The site on this target, a bacterial Cro/C1-type helix-turn-helix (HTH) domain protein, poses a problem of mixed chemistry. Its helices carry greasy side chains, while a nearby strand and loops mingle hydrophobic, polar and charged groups. A binder has to cover nonpolar surface without stranding polar atoms away from water.

Target sequence: MSKTHNNIGSDFEAFLEEEGILAECQTEAIKRVLAFQIEQAMKKQGLTKSAMAKKMSTSRSSLDRLLSPGKSVTLNTISQAASALGGRLEMNLILPESG

The binder is a nanobody of 126 residues, whose starting design has no reliably modelled position on the target.

Starting sequence: EVQLVESGGGVVQPGGSLRLSCAASGFTISSYFMYWYRQAAGIERELIASINRGGGTTYVDSVKGRFTISRDNSENTMYLQMNSLRAEDTGLYYCARASYPSPLLLFIVFRDDLYWGQGTLVTVSS

Backbone model:
């Protein structure tokens, strides 16, 4: 299988991992995807940001940070958002085989 | 158009085996997390097995050692080999695809956002 820097999807992720930069790219991509998933679920359930913050037992500003791609958030905050929306937080750690 | 078509269900005695197939079209099966779910009467669908892009698999405790998820990328088909079947395995079995082609290290799974097949019925009875 050819792994190229510009391919999208699984080939691109494998290339980044082989080059040792996947973790940094995944951090940005993870946060962006999580924010998108949370926003879409809020829209489907008709939740305002105020209602969502109350559902999570958190402040509106903490929710705003969660939904902002460039802001740092904790795993606990992400887990609270997933649970409040009826979802399951899933971790997919794929480690290379080591000798 | 994304389509998932399950087959291979049927009636089998306890201790028997079945192999389910999930033929996929409209996408490349190896680019997505794929799942098997099952649904007994009156119960919500439950996740039973998953396979990631790299072929790594996970199973719930109730099926570990008895069920094996696999895929054939050249046929764009996922399988569930079910051995040592028990009455409690009776139900409607669904294959499902993740919402996005490259699941990241961390993501949220909402069952409503998965792409579902129509299901194949497995009945384990004497």
């Amino acid at each position: 299988m050819s792994k190229t820097h510009n391919n999208i999807g699984s080939d691109f992720e494998a290339f980044l991992e082989e080059e040792g930069i996947l973790a940094e790219c995944q951090t940005e991509a993870i946060k962006r995807v999580l924010a998108f998933q949370i926003e879409q679920a809020m829209k489907k359930q008709g939740l305002t940001k105020s209602a969502m913050a109350k559902k999570m037992s958190t402040s509106r500003s903490s929710l705003d940070r969660l939904l902002s791609p460039g802001k740092s958030v904790t795993l606990n905050t992400i887990s609270q958002a997933a649970s409040a929306l009826g979802g399951r937080l899933e971790m997919n750690l794929i480690l290379p085989e080591s000798g | 158009e994304v389509q998932l078509v399950e087959s291979g269900g049927g009636v089998v005695q306890p201790g028997g085996s079945l192999r389910l197939s999930c033929a996929a079209s409209g996408f490349t099966i190896s680019s997505y997390f794929m799942y098997w779910y099952r649904q007994a009467a009156g119960i919500e669908r439950e996740l039973i097995a998953s396979i990631n892009r790299g072929g790594g698999t996970t199973y719930v405790d109730s099926v570990k050692g008895r069920f094996t998820i696999s895929r054939d990328n050249s046929e764009n088909t996922m399988y569930l080999q079910m051995n040592s079947l028990r009455a409690e395995d009776t139900g409607l079995y669904y294959c499902a695809r993740a919402s996005y082609p490259s699941p990241l290290l961390l993501f949220i799974v909402f069952r409503d956002d998965l792409y579902w097949g129509q299901g194949t019925l497995v009945t384990v009875s004497s």

All structures and binding effects described here are computed, and none has been measured. Each round makes one mutation in the best design so far. Residues are numbered sequentially along each chain, not by an antibody scheme.

## Round 1: position 110

The binder receives tyrosine in place of Phe110, a CDR3 residue with no contacts that can yet be trusted. The variant scores below the starting design and is dropped. Neither can be placed reliably on the target, so contacts cannot explain the difference.

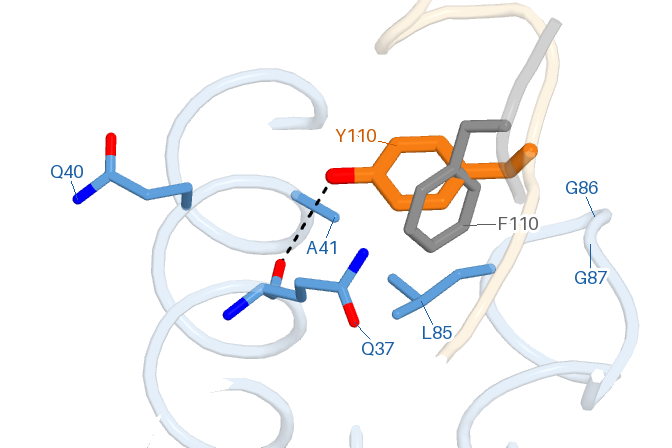
Tyrosine (orange) in place of binder Phe110 (gray), with target residues in blue, including Ala41, Leu85 and Gly86. Each close-up shows one of several predicted models, with close polar atoms joined by dashes; the text counts only contacts that most of the models share.

## Round 2: position 53

In CDR2, glutamine goes in place of Arg53, whose partners are likewise undefined. This design is predicted to bind far more tightly and becomes the best so far.

The complex now has a credible arrangement, in which Gln53 hydrogen-bonds to the target's Asn92 and rests against its Ile94. A neutral amide can both donate and accept hydrogen bonds, and probably suits this uncharged spot better than a long, positive side chain.

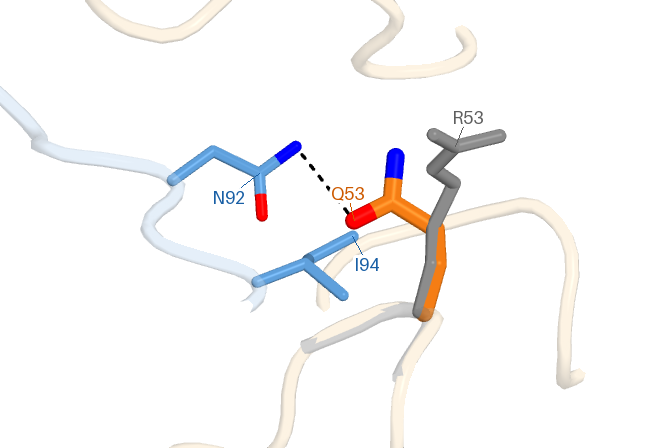
Glutamine in place of binder Arg53, with the designs superimposed beside target Asn92 and Ile94.

## Round 3: position 103

Next comes arginine in place of Pro103, a CDR3 residue with no lasting target contact. The mutation is predicted to be harmful and is not kept.

Arg103 only grazes the target's Asn92. Binder Leu105 and Leu106 gain contact with target Ile30, but Gln53 loses its hydrogen bond and Val109 stops packing against target Arg88. The loop seems to shift at a net cost.

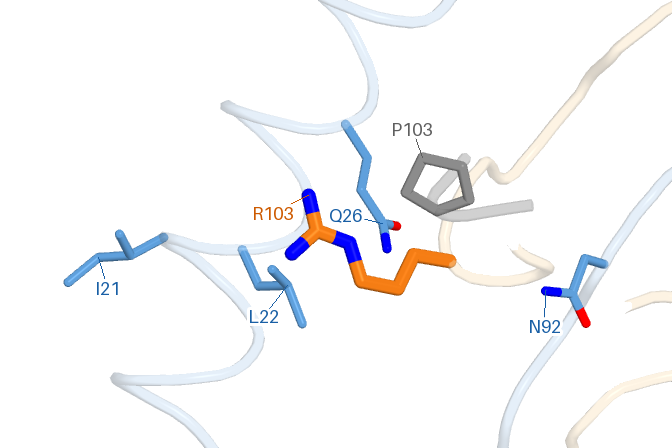
Arginine in place of binder Pro103, with target Ile21, Leu22, Gln26 and Asn92.

## Round 4: position 104

This round puts asparagine in place of Leu104, which leans from CDR3 against the target's helical Ile30 and Val33. Predicted binding is weaker, so leucine stays.

Asn104 leaves that patch and merely brushes target Asn92, while binder Asn52, Leu105 and Phe110 also lose contacts. An amide is probably a poor partner for these aliphatic side chains.

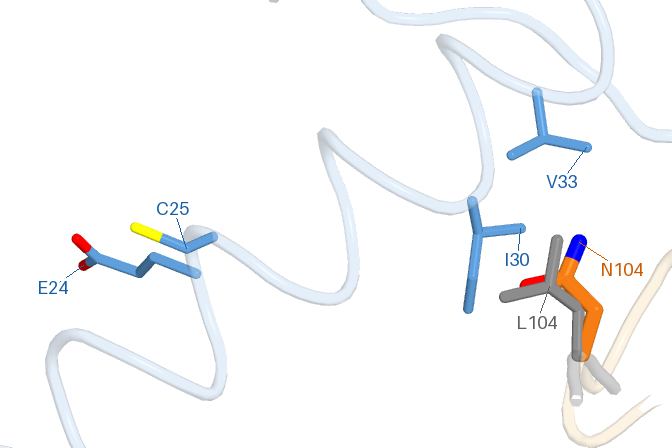
Asparagine in place of binder Leu104, with target Glu24, Cys25, Ile30 and Val33.

## Round 5: position 33

CDR1 takes aspartate in place of Phe33, whose ring lies against the target's Glu90 and Asn92. The result is inferior by the score and is set aside.

Asp33 brings a negative charge close to Glu90, making repulsion a likely cause. Binder Tyr35 gains packing and a hydrogen bond with that glutamate, but Gln53 loses its bond to target Asn92.

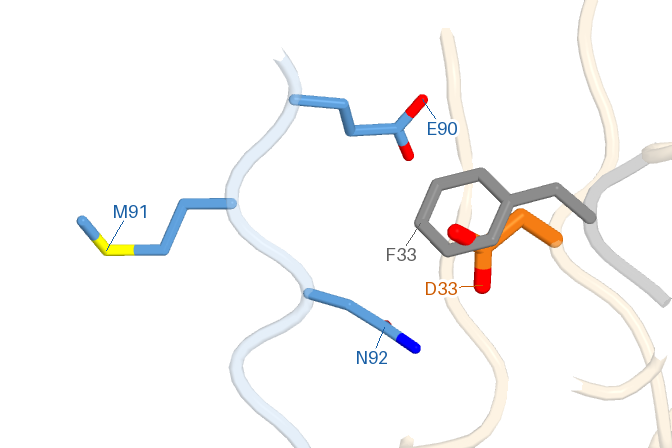
Aspartate in place of binder Phe33, with target Glu90, Met91 and Asn92.

## Round 6: position 110

Tyrosine in place of Phe110 is now tested with Gln53 present. Here the phenylalanine nestles against the target's Ala41, Leu85, Gly86 and Gly87. The variant scores far below the best design so far and is discarded.

No dependable complex emerges. One inference is that this snug site offers neither room nor a partner for an added hydroxyl.

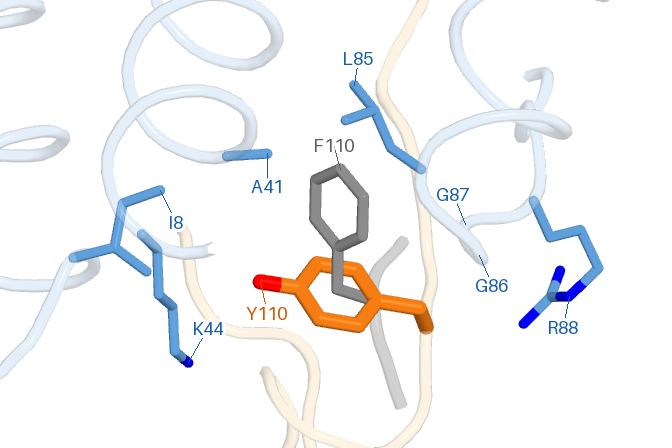
Tyrosine in place of binder Phe110, overlaid on the earlier complex near target Ala41, Leu85, Gly86 and Gly87.

## Round 7: position 99

Lysine goes in place of Ser99, a CDR3 residue that does not consistently touch the target. The design is predicted to bind far more weakly, and serine remains.

The binder's position becomes uncertain, which no direct contact of the serine explains. A long, charged side chain may disturb the shape of CDR3.

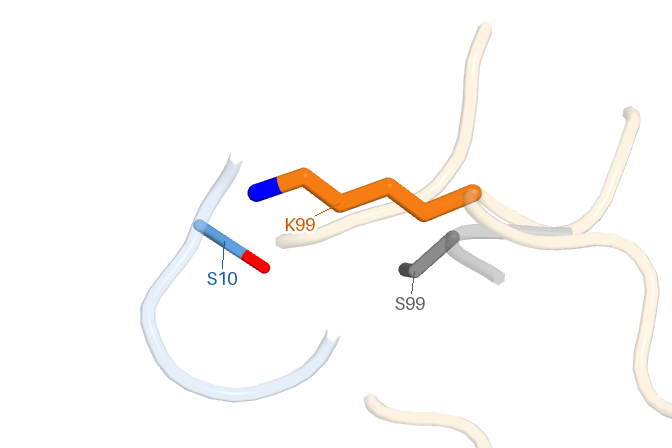
Lysine in place of binder Ser99, with target Ser10.

## Round 8: position 33

The mutation is isoleucine in place of Phe33, the CDR1 ring against target Glu90 and Asn92. It is predicted to be helpful and is carried forward with Gln53.

Ile33 keeps the Asn92 contact, and binder Tyr35 now packs against Glu90 and hydrogen-bonds to it. Removing the ring probably lets the tyrosine in. Aspartate allows that too, but isoleucine does so without a repelling charge or the loss of Gln53's hydrogen bond.

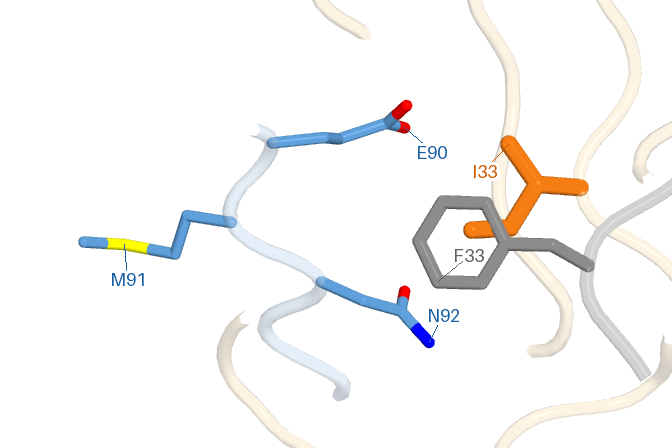
Isoleucine in place of binder Phe33, with target Glu90, Met91 and Asn92.

## Round 9: position 35

Methionine is tried in place of Tyr35, the CDR1 residue now bonded to target Glu90. This variant is far inferior by the score, so tyrosine is retained.

The model no longer settles on a trustworthy arrangement. Methionine's side chain cannot donate a hydrogen bond to the carboxylate, suggesting that the hydroxyl, perhaps along with the ring, is important.

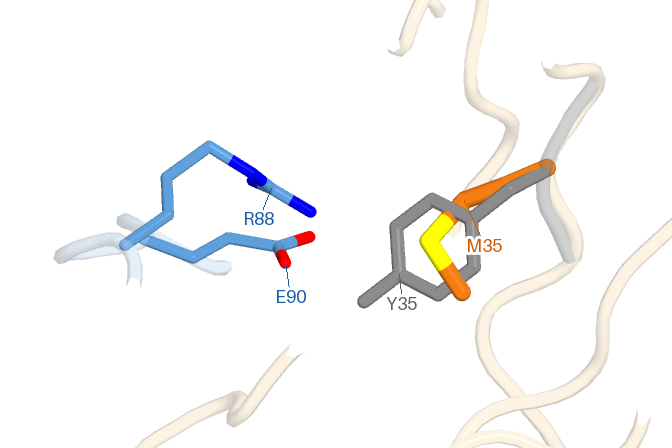
Methionine in place of binder Tyr35, overlaid on the earlier complex with target Arg88 and Glu90.

## Round 10: position 104

CDR3 receives methionine in place of Leu104, the partner of target Ile30 and Val33. The mutation is predicted to be harmless but brings no gain, and leucine stays.

Met104 covers the same residues. Together with the asparagine result, this suggests that hydrophobic character matters here more than exact shape.

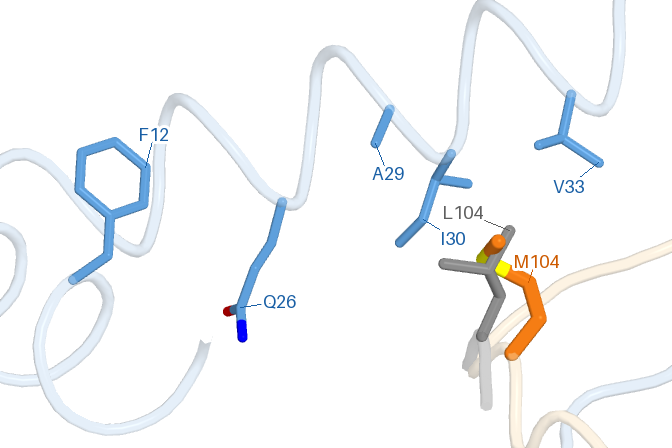
Methionine in place of binder Leu104, with target Ala29, Ile30 and Val33.

## Round 11: position 113

Glutamate goes in place of Asp113, a CDR3 residue in glancing contact with target Lys44. The variant scores about level with the best design so far and is not adopted.

The longer acid reaches target Ile8. Binder Tyr100 meets target Phe12, and binder Asp112 forms a salt bridge with Lys44. These additions may be too exposed to water to contribute much.

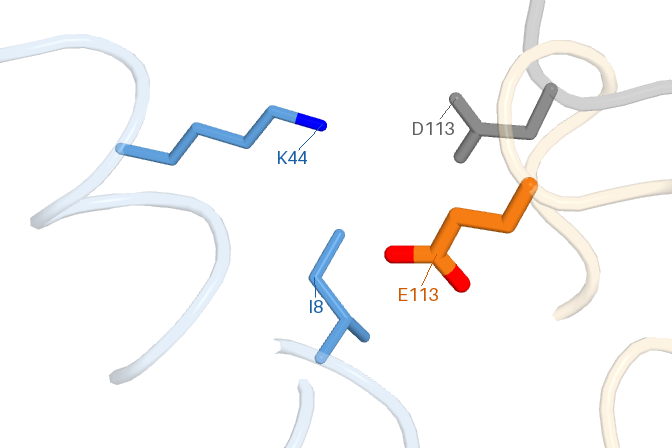
Glutamate in place of binder Asp113, with target Ile8 and Lys44.

## Round 12: position 111

Here proline stands in place of Arg111, a CDR3 residue without a regular partner on the target. Predicted binding is essentially unchanged, and arginine is kept.

Pro111 skims target Gly86, while binder Phe110 loses its packing there. Neither the positive charge nor a more flexible backbone appears necessary at this position.

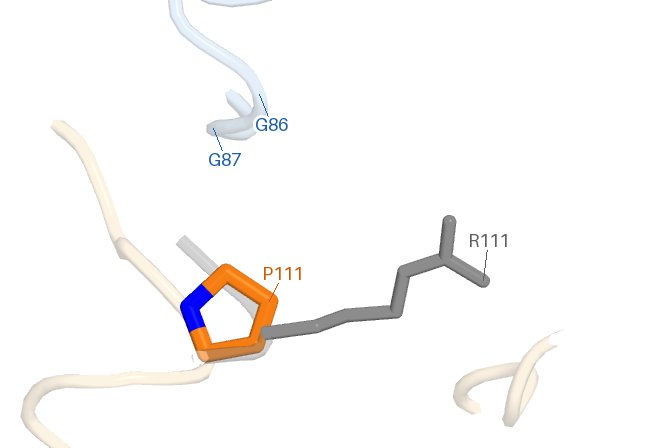
Proline in place of binder Arg111, with target Gly86 and Gly87.

## Round 13: position 108

Serine is put in place of Ile108. This CDR3 isoleucine sits among the target's Leu34, Ile38, Ala82 and Gly87, and its backbone hydrogen-bonds to target Gln37. The mutation is predicted to be very harmful and is rejected.

The variant cannot be positioned with confidence. A small polar side chain would presumably leave this hydrophobic pocket unfilled.

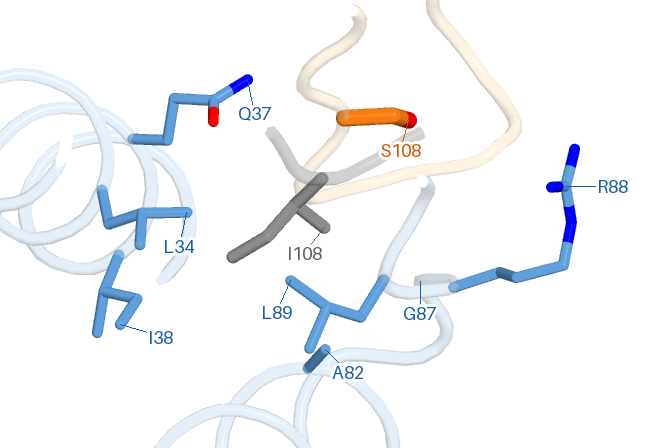
Serine in place of binder Ile108, overlaid on the earlier complex with target Leu34, Gln37, Ile38 and Ala82.

## Round 14: position 105

The binder takes proline in place of Leu105, a CDR3 residue that touches target Met91 and Leu93 and pairs its backbone with that of Asn92. The designs score about alike, so leucine remains.

Pro105 preserves the backbone hydrogen bond and packs against target Ile30 instead. The retained bond and the substitute nonpolar contact may explain the tolerance.

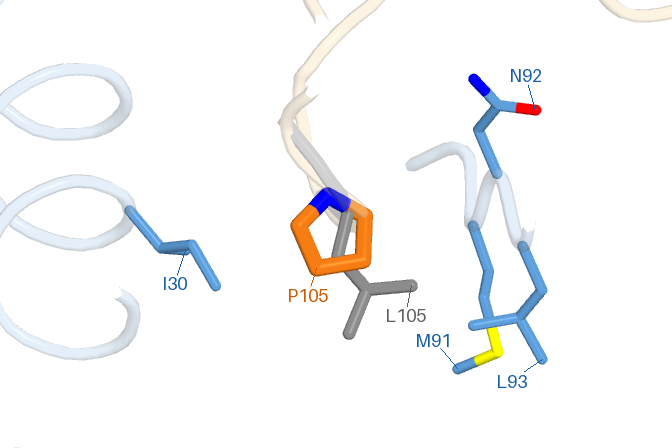
Proline in place of binder Leu105, with target Ile30, Met91, Asn92 and Leu93.

## Round 15: position 100

Leucine goes in place of Tyr100, a CDR3 residue that only just reaches target Gln37. The change is predicted to be neutral and is not carried forward.

Leu100 makes no persistent contact, which suggests that the ring contributes little at the interface.

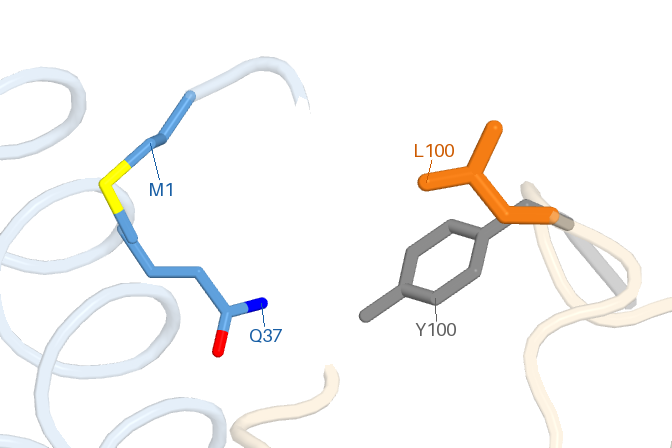
Leucine in place of binder Tyr100, with target Met1 and Gln37.

## Round 16: position 52

CDR2 receives valine in place of Asn52, which hydrogen-bonds to the target's Asn92 and to the backbone of its Leu93. The variant is predicted to bind much more weakly, and asparagine stays.

Val52 touches Asn92 but makes neither bond. Binder Gln53 also loses contact with target Ile94, although Leu105 picks up target Ile30. Nonpolar packing apparently cannot replace the amide's directional bonds.

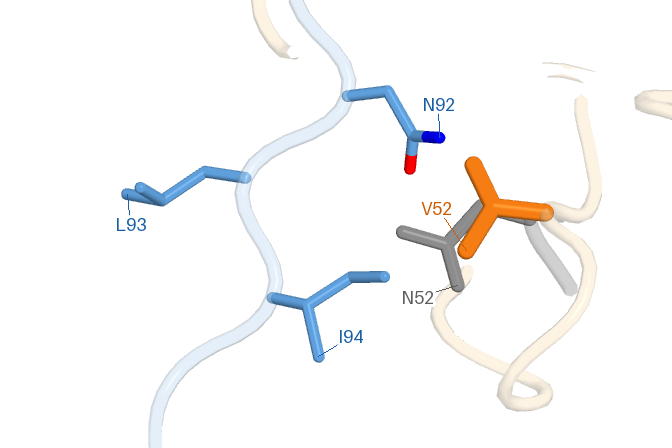
Valine in place of binder Asn52, with target Asn92, Leu93 and Ile94.

## Round 17: position 103

Arginine in place of Pro103 is now tested with Ile33 present, and the proline still has no stable target contact. The variant scores above the best design so far and replaces it.

Arg103 lies against target Ile94, plausibly using the nonpolar stretch of its side chain, and the contact losses of round 3 do not recur. Only binder position 33 differs between the two backgrounds, so the predicted effect depends on that residue, though the contacts do not show how.

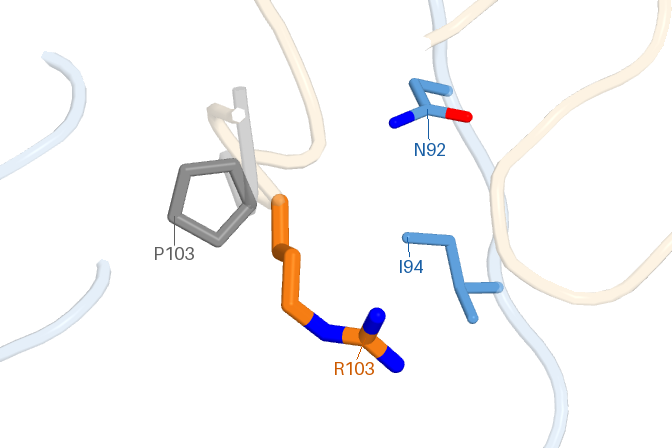
Arginine in place of binder Pro103, with target Asn92 and Ile94.

## The resulting design

The best design overall has glutamine in place of Arg53, isoleucine in place of Phe33 and arginine in place of Pro103. It is predicted to bind far more tightly than the start, through a confidently modelled interface.

Final sequence: EVQLVESGGGVVQPGGSLRLSCAASGFTISSYIMYWYRQAAGIERELIASINQGGGTTYVDSVKGRFTISRDNSENTMYLQMNSLRAEDTGLYYCARASYPSRLLLFIVFRDDLYWGQGTLVTVSS

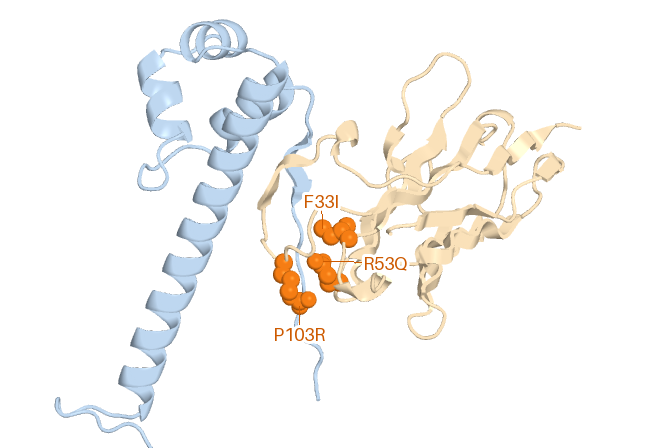
The whole final complex, with the target pale blue, the binder pale orange and the side chains that differ from the start as orange spheres.

The predictions favor a CDR3 that runs along the target's strand, with binder Leu105, Phe107 and Val109 bonding backbone to backbone with target Asn92, Glu90 and Arg88, respectively. Toward the helices they favor hydrophobic binder side chains: leucine or methionine at 104, isoleucine at 108 and phenylalanine at 110.

Around this core, they favor matched polar groups: amides at binder positions 52 and 53 for target Asn92, and tyrosine at 35 for target Glu90. Isoleucine suits position 33, and with it present, arginine suits 103. Binder Tyr37 and Leu47 also meet target Arg88, and Asp113 forms a salt bridge with target Lys44. Positions 100, 105, 111 and 113 tolerate the replacements tried.

The predictions argue against small polar residues at binder positions 104 and 108, an added hydroxyl at 110, an acid at 33, lysine at 99, arginine at 53, and removing the hydrogen-bonding groups at 35 or 52.